Side-chain swaps in a nanobody against an Aequorivita sorting-domain protein

The target was a secretion system C-terminal sorting domain-containing protein from Aequorivita.

Target sequence: MADLAGVNDNALANFSLSPNPASGRVNINTTVAGEKHVVVYDVLGKQVINTTVAGNELNISSLKAGVYMVSVTQNKVSATKKLIVQ

Starting nanobody (the binder, numbered sequentially): QVQLVESGGGVVQAGGSLRLSCAASGSTSNIFRMAWYRQAPGNVRRLVAAILVSDGKTNYEDSVRGRFTISRDNAENTVSLQMNSLKPEDTAIYYCNVEDLSSSGLDVFRSWGQGTQVTVSS

Structure prediction before any mutation:
């Protein structure tokens, strides 16, 4: 899956994931309220989640334990953080 | 940040071979994944092959499996893509990609090369 056009890497202000490590769900915190486009990749770059989240909560119950990269885009700016799933 | 320089692209007949190479420089100590992507005209950039720095595990797009081999050179921070049995549908701009972690281990940075053209004629 290709990256979104026009997205600035690691430009999303005050982006955080909590808890991390996480199980079942994780909160995606950003400064600006509103819809977020979320893509989760495994370490080899395989896309395992591609969704739009209206609030802050991402359902990760489908993910096996391991290390993942969570890419969040909001208002054409983005950032990526490591997520540890237990 | 990481700077990437690709080489090895060109024009080749169907059935031929090319080897792409990509040298990473700069802040390279936290690179965890190296990869090749490609973009054909009118299409989005797609993953071709990836390799993990830690254990050398690889992943390939289905259409290239068995024909392309990604490898990481022991000279460090160089990733190569050996492309055999090339087909016209492999024609694309090929981009080197690395992913590295911030010093905290929480932020993922992605770096891209400028791309190298591969053209396979029939």
């Amino acid at each position: 899956m290709a990256d979104l056009a026009g997205v600035n890497d690691n430009a999303l202000a005050n982006f955080s994931l909590s808890p991390n490590p996480a199980s079942g769900r994780v909160n995606i915190n950003t400064t600006v309220a509103g819809e977020k486009h979320v893509v989760v990749y495994d370490v080899l770059g395989k896309q395992v989640i591609n969704t739009t989240v209206a609030g802050n909560e991402l359902n990760i119950s489908s993910l096996k334990a391991g290390v993942y990269m969570v890419s969040v885009t909001q208002n054409k700016v983005s950032a990526t953080k490591k997520l540890i799933v237990q | 940040q990481v700077q990437l320089v690709e080489s090895g692209g060109g024009v080749v007949q169907a059935g031929g071979s090319l080897r792409l190479s990509c040298a990473a420089s700069g802040s390279t100590s936290n690179i965890f994944r190296m990869a090749w992507y490609r973009q054909a005209p009118g299409n989005v950039r797609r993953l071709v092959a990836a390799i993990l720095v830690s254990d050398g595990k690889t992943n390939y797009e289905d259409s290239v499996r068995g024909r392309f081999t990604i490898s990481r050179d022991n000279a460090e921070n160089t990733v190569s893509l050996q492309m055999n049995s090339l087909k016209p549908e492999d024609t694309a701009i090929y981009y080197c990609n690395v992913e590295d972690l911030s010093s905290s281990g929480l932020d993922v940075f992605r770096s891209w090369g400028q791309g190298t053209q591969v053209t396979v004629s029939s």

All structures were computed rather than measured, so every effect on binding is a prediction.

(1) With R33A and V108D, the modelled interaction became much weaker. Binder Arg33, in CDR1, had lain against target Leu44 and hydrogen-bonded to its backbone. Val108, in CDR3, had contacted target Met69, Thr80, Lys81 and Lys82, with backbone hydrogen bonds to Asn10 and Thr80. The variant could not be placed reliably; removing Arg33 or putting a charge in valine's enclosed site could each have been responsible.

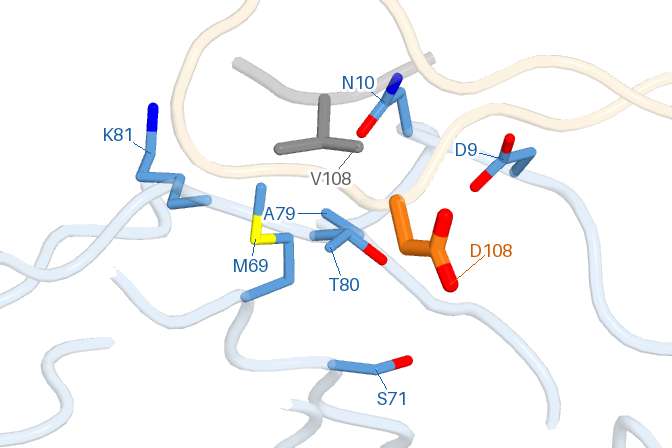
V108D laid onto the earlier pose near target Asn10, Met69, Thr80 and Lys81, with the old side chain gray, the new one orange and target residues blue. Only one of the repeated predictions is pictured each time, with dashes for its possible hydrogen bonds; the discussion ignores those that don't recur across predictions.

(2) The CDR3 swaps L106E and D107G ranked far worse than the starting design. Binder Leu106 had made a backbone-to-backbone hydrogen bond with target Lys82, and Asp107 a salt bridge with Lys81. Glycine cannot form that bridge and may have loosened the loop, although the position of this variant was uncertain.

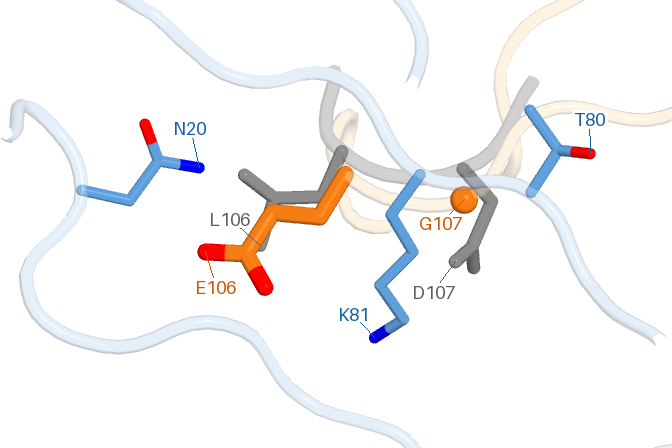
L106E and D107G with target Asn20, Thr80 and Lys81.

(3) Combining L106R with D107E was predicted to be strongly deleterious. Glutamate kept the negative charge that had paired with target Lys81, yet no dependable complex emerged. Its extra length may have spoiled the geometry, or binder Arg106 may have been repelled by target Lys81 and Lys82.

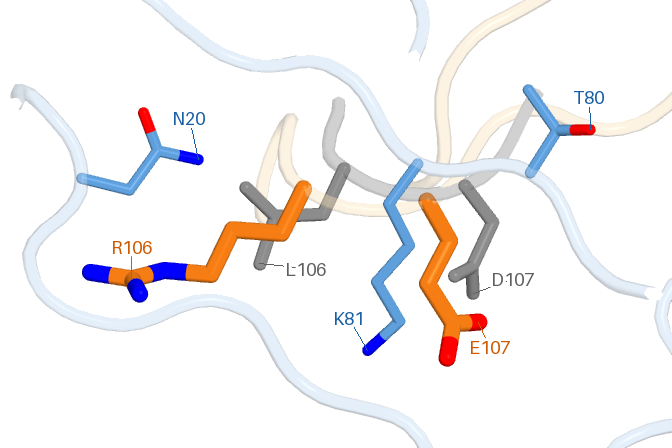
L106R and D107E beside target Asn20, Thr80 and Lys81.

(4) R33G alone was expected to give a much weaker binder. Glycine offered neither the long side chain that had rested on target Leu44 nor a replacement for its hydrogen bond, and the binding mode became unclear. This single swap pointed to binder Arg33 as an anchor on that target loop.

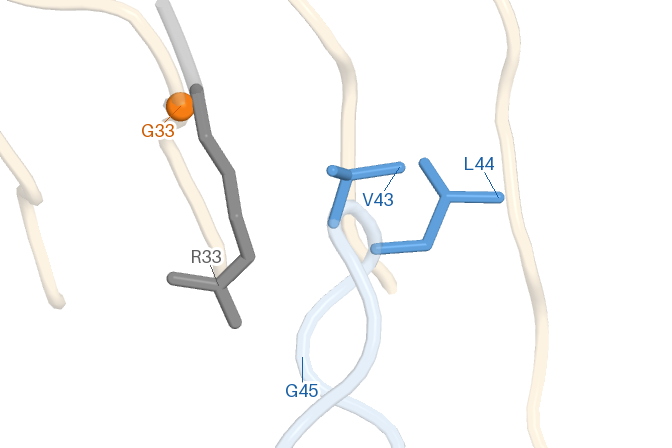
R33G next to target Val43, Leu44 and Gly45.

(5) The variant carrying G105D and V108M ranked far worse. The backbone of binder Gly105 had hydrogen-bonded to target Lys82, while Val108 sat against the strands bearing Met69 and Thr80. Methionine is nonpolar but longer than valine, and aspartate restricts the backbone more than glycine. Either might have disturbed CDR3, but the model was too uncertain to tell.

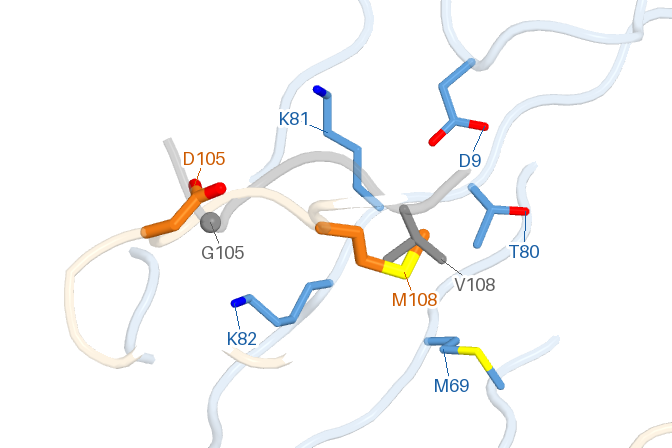
V108M and G105D among target Asp9, Met69, Thr80, Lys81 and Lys82.

(6) R33E made the modelled interaction far weaker and left the nanobody without a well-defined placement. Glutamate cannot donate a hydrogen bond to a backbone carbonyl, as binder Arg33 presumably did at target Leu44. Together with R33G, this suggested that arginine's reach and donor groups mattered.

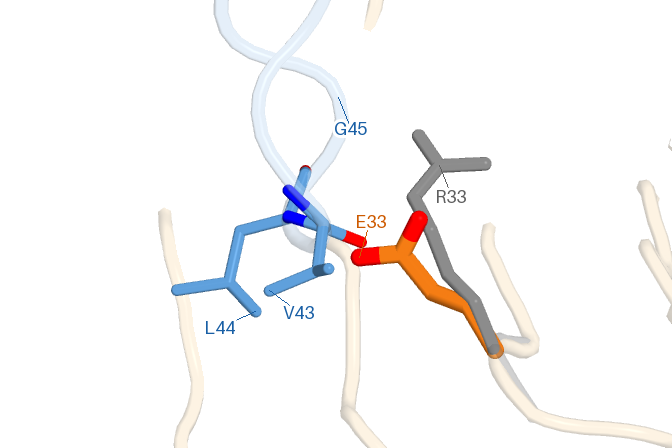
R33E laid onto the earlier pose beside target Val43, Leu44 and Gly45.

(7) F109H, in CDR3, was predicted to be neutral, and the starting design remained the running best. Binder Phe109 had leaned on target Asn10, whereas histidine made no consistent contact with the target. The original contact therefore appeared to contribute little.

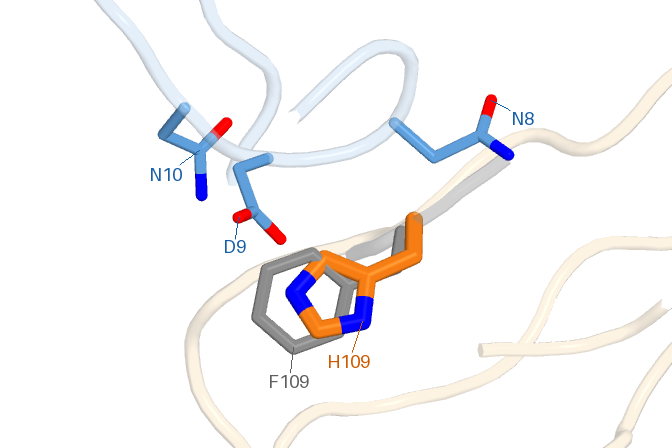
F109H near target Asn8, Asp9 and Asn10.

(8) Together, the CDR2 swaps L52I and K57L ranked worse. Binder Leu52 had covered target Val43 and Leu44, and Lys57 had also touched Leu44, probably through its hydrocarbon stem. Both replacements were nonpolar, yet the arrangement of the complex became doubtful. Shape may have mattered here as well as hydrophobicity, since isoleucine branches closer to the backbone and leucine is shorter than lysine.

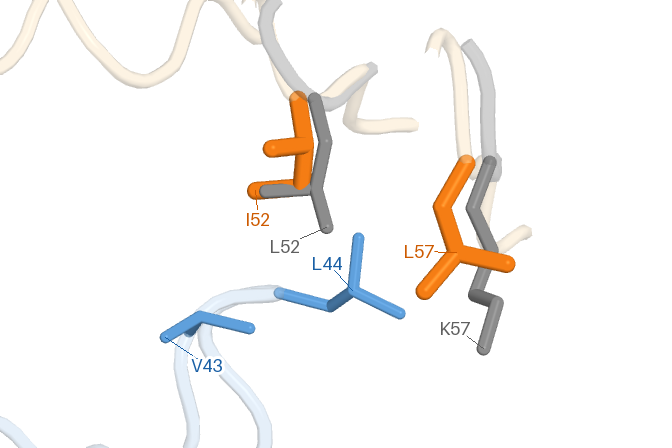
L52I and K57L with target Val43 and Leu44.

(9) R33A paired with L106Q was expected to yield a weaker binder, and no trustworthy complex was obtained. Alanine again removed the side chain that had gripped target Leu44. Binder residue 106 had bonded to target Lys82 through its backbone, which glutamine could in principle still do. Losing Arg33 was thus the likelier cause, though neither swap was tested alone.

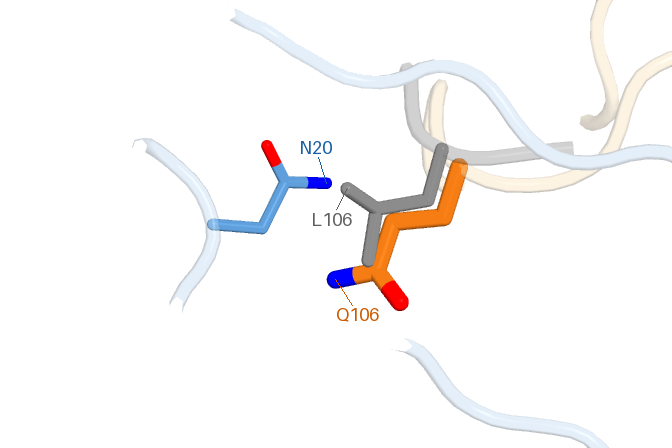
L106Q and target Asn20.

(10) L52D and T58V, both in CDR2, were predicted to be highly deleterious. Binder Thr58 had only grazed target Leu44, while Leu52 lay against both Val43 and Leu44. Aspartate would put a charge against these nonpolar side chains, a plausible explanation that the poorly defined complex could not confirm.

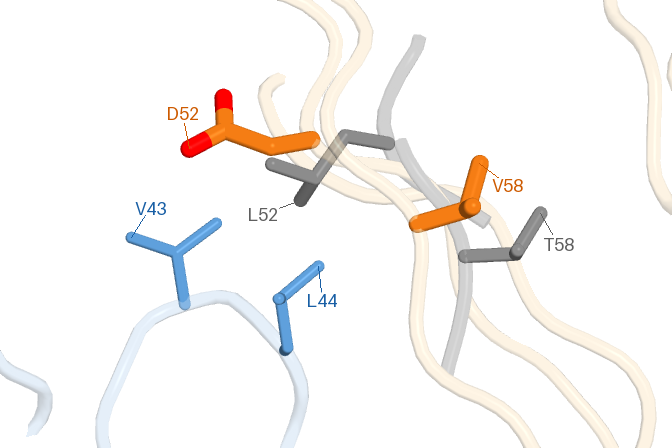
L52D and T58V alongside target Val43 and Leu44.

(11) F109R left the modelled interaction essentially unchanged and was not kept. Like histidine, arginine gave up the contact with target Asn10 and found no lasting partner, even with target Asp9 nearby. Binder position 109 seemed tolerant of quite different side chains.

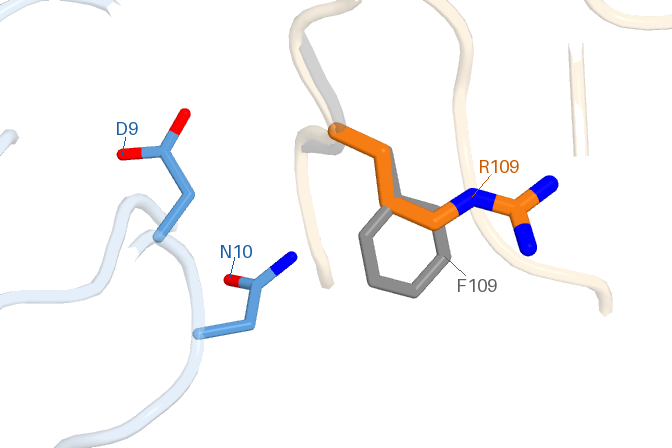
F109R near target Asp9 and Asn10.

(12) With F32R and G105V, the variant ranked far worse. In CDR1, binder Phe32 had rested on target Met69, a typical pairing of an aromatic ring with methionine. Arginine brought a charge to that nonpolar contact, and valine may have strained the backbone where Gly105 bonded to target Lys82. The resulting pose was unreliable, and the two effects could not be separated.

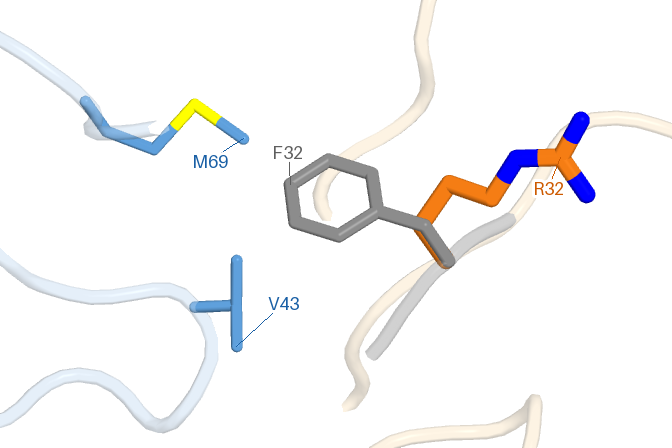
F32R with target Val43 and Met69.

(13) L101Y and L106E, both in CDR3, made the modelled interaction stronger, and this variant became the running best. Binder Leu101 had contacted target Lys82, and the larger Tyr101 reached Met69 as well. Glu106 kept the backbone hydrogen bond to Lys82, and its charge may have suited the neighboring target lysines, although it formed no salt bridge. Either swap could have supplied the gain. The tolerance of Glu106 here suggested that D107G had been the main liability in variant 2.

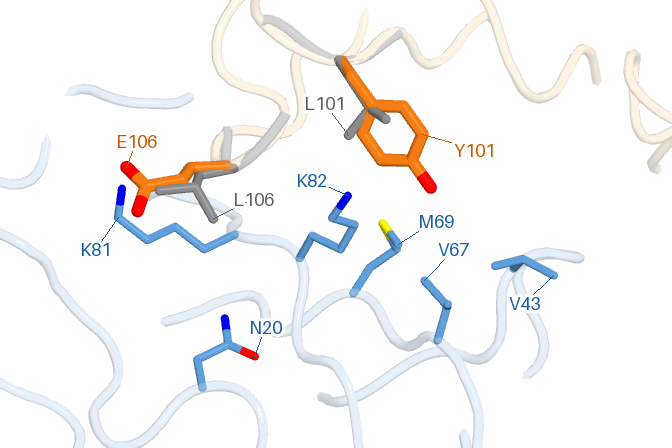
L106E and L101Y with target Asn20, Val43, Val67, Met69, Lys81 and Lys82.

(14) Adding N59S and F109Y was predicted to be beneficial, and both were carried into the new running best. Binder Ser59, in CDR2, touched target Leu44 as asparagine had, and Tyr109 preserved the ring contact with target Asn10. A smaller side chain beside Leu44 or a hydroxyl near the polar Asn10 loop might have helped, but the unchanged contacts did not explain the improvement.

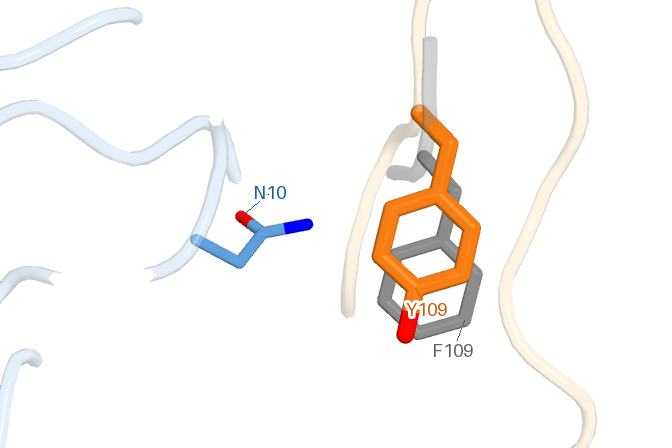
F109Y beside target Asn10.

(15) Y101F with V108T was expected to be a much weaker binder than the running best, and its placement was uncertain. Binder Tyr101 had touched target Met69 and Lys82, and Val108 had nestled against Met69, Thr80 and Lys81. One swap removed a hydroxyl, while the other put one in place of a methyl group. Since the starting design had managed without a hydroxyl at 101, a polar group in valine's site was the more plausible problem.

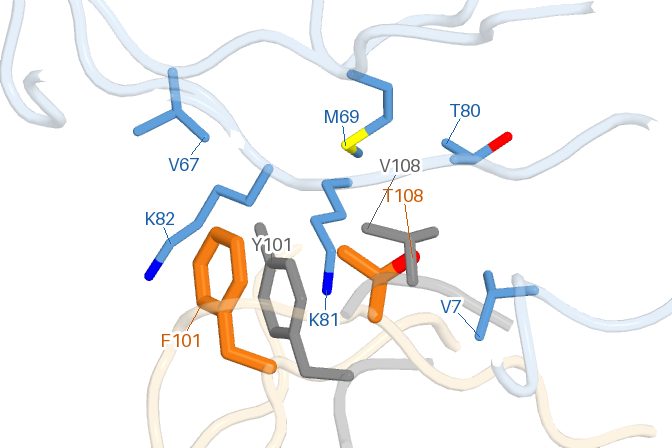
V108T and Y101F among target Val7, Val67, Met69, Thr80, Lys81 and Lys82.

(16) After A50S and G105L, the modelled interaction was far weaker and the binding mode unresolved. Binder Ala50, in CDR2, had presented a methyl group to target Leu44, and serine made that spot more polar. Leucine replaced the glycine whose backbone bonded to target Lys82, perhaps restricting the shape of CDR3. Neither effect was isolated.

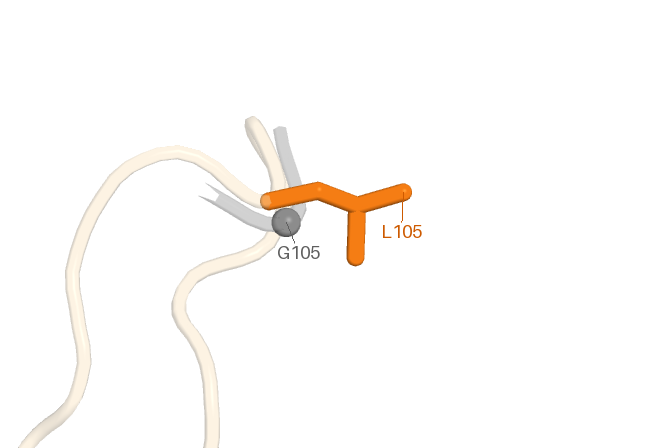
G105L laid onto the earlier pose, with no target residue close enough to be drawn.

(17) The pair S59H and G105D ranked worse. Binder His59 kept the contact with target Leu44 and added one with Lys46, while Asp105 exchanged glycine's backbone hydrogen bond to target Lys82 for a salt bridge. These new contacts did not account for the decline. Histidine may have crowded the site, or the loop may have preferred glycine, as every variant that replaced Gly105 had ranked worse.

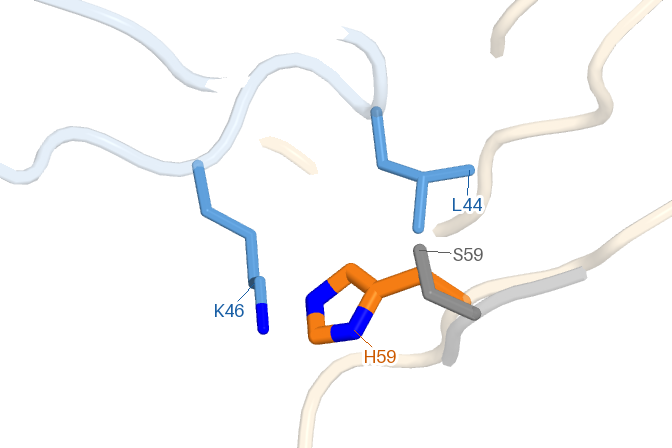
S59H next to target Leu44 and Lys46.

(18) E99N, in CDR3, was predicted to be beneficial and gave the new running best. Binder Glu99 had only brushed target Met69, and Asn99 did the same, so the contacts offered no explanation. Removing a negative charge at the edge of a nonpolar patch may have lowered the cost of shedding water.

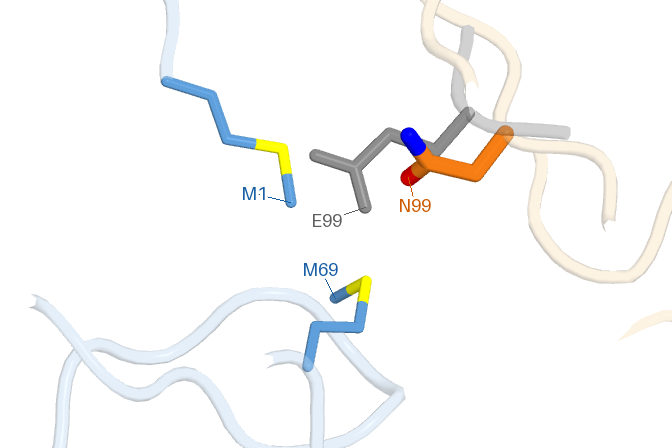
E99N with target Met1 and Met69.

Variant 18 was the best design overall, carrying N59S, E99N, L101Y, L106E and F109Y. It was expected to be a much stronger binder than the starting design, and its interface was modelled with confidence. In that complex, binder Tyr101 contacted target Lys82 but no longer Met69, and framework Leu47 lay against target Gly45.

Final sequence: QVQLVESGGGVVQAGGSLRLSCAASGSTSNIFRMAWYRQAPGNVRRLVAAILVSDGKTSYEDSVRGRFTISRDNAENTVSLQMNSLKPEDTAIYYCNVNDYSSSGEDVYRSWGQGTQVTVSS

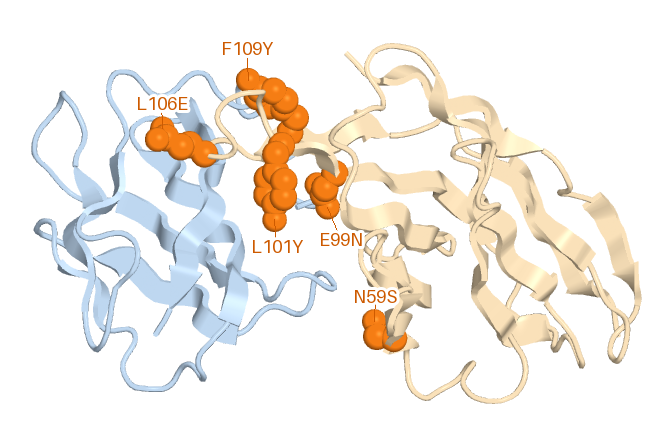
The final complex, with the target pale blue, the binder pale orange and side chains that differ from the start as orange spheres.

The predictions favored a binder that held two parts of this target. At the target's Val43–Gly45 loop, they favored Arg33 for its hydrogen bond to the Leu44 backbone, with binder Ala50, Leu52, Lys57 and a small Ser59 around Leu44. Along the target strand from Thr80 to Lys82, they favored CDR3 backbone hydrogen bonds, a flexible Gly105, Asp107 opposite Lys81 and a compact, nonpolar Val108. Binder Phe32 and Val108 covered target Met69, with an uncharged Asn99 preferred at the margin. Tyr101 and Glu106 were favored as a pair, while position 109 was permissive.

The clearest change to avoid was replacing Arg33, where single swaps were predicted to be very damaging. Variants that altered binder Phe32, Ala50, Leu52, Lys57, Gly105, Asp107 or Val108 also ranked worse, though always with a second swap present. At those positions the predictions favored keeping the original fit, and even conservative swaps or a new salt bridge did not ensure a stronger modelled interaction.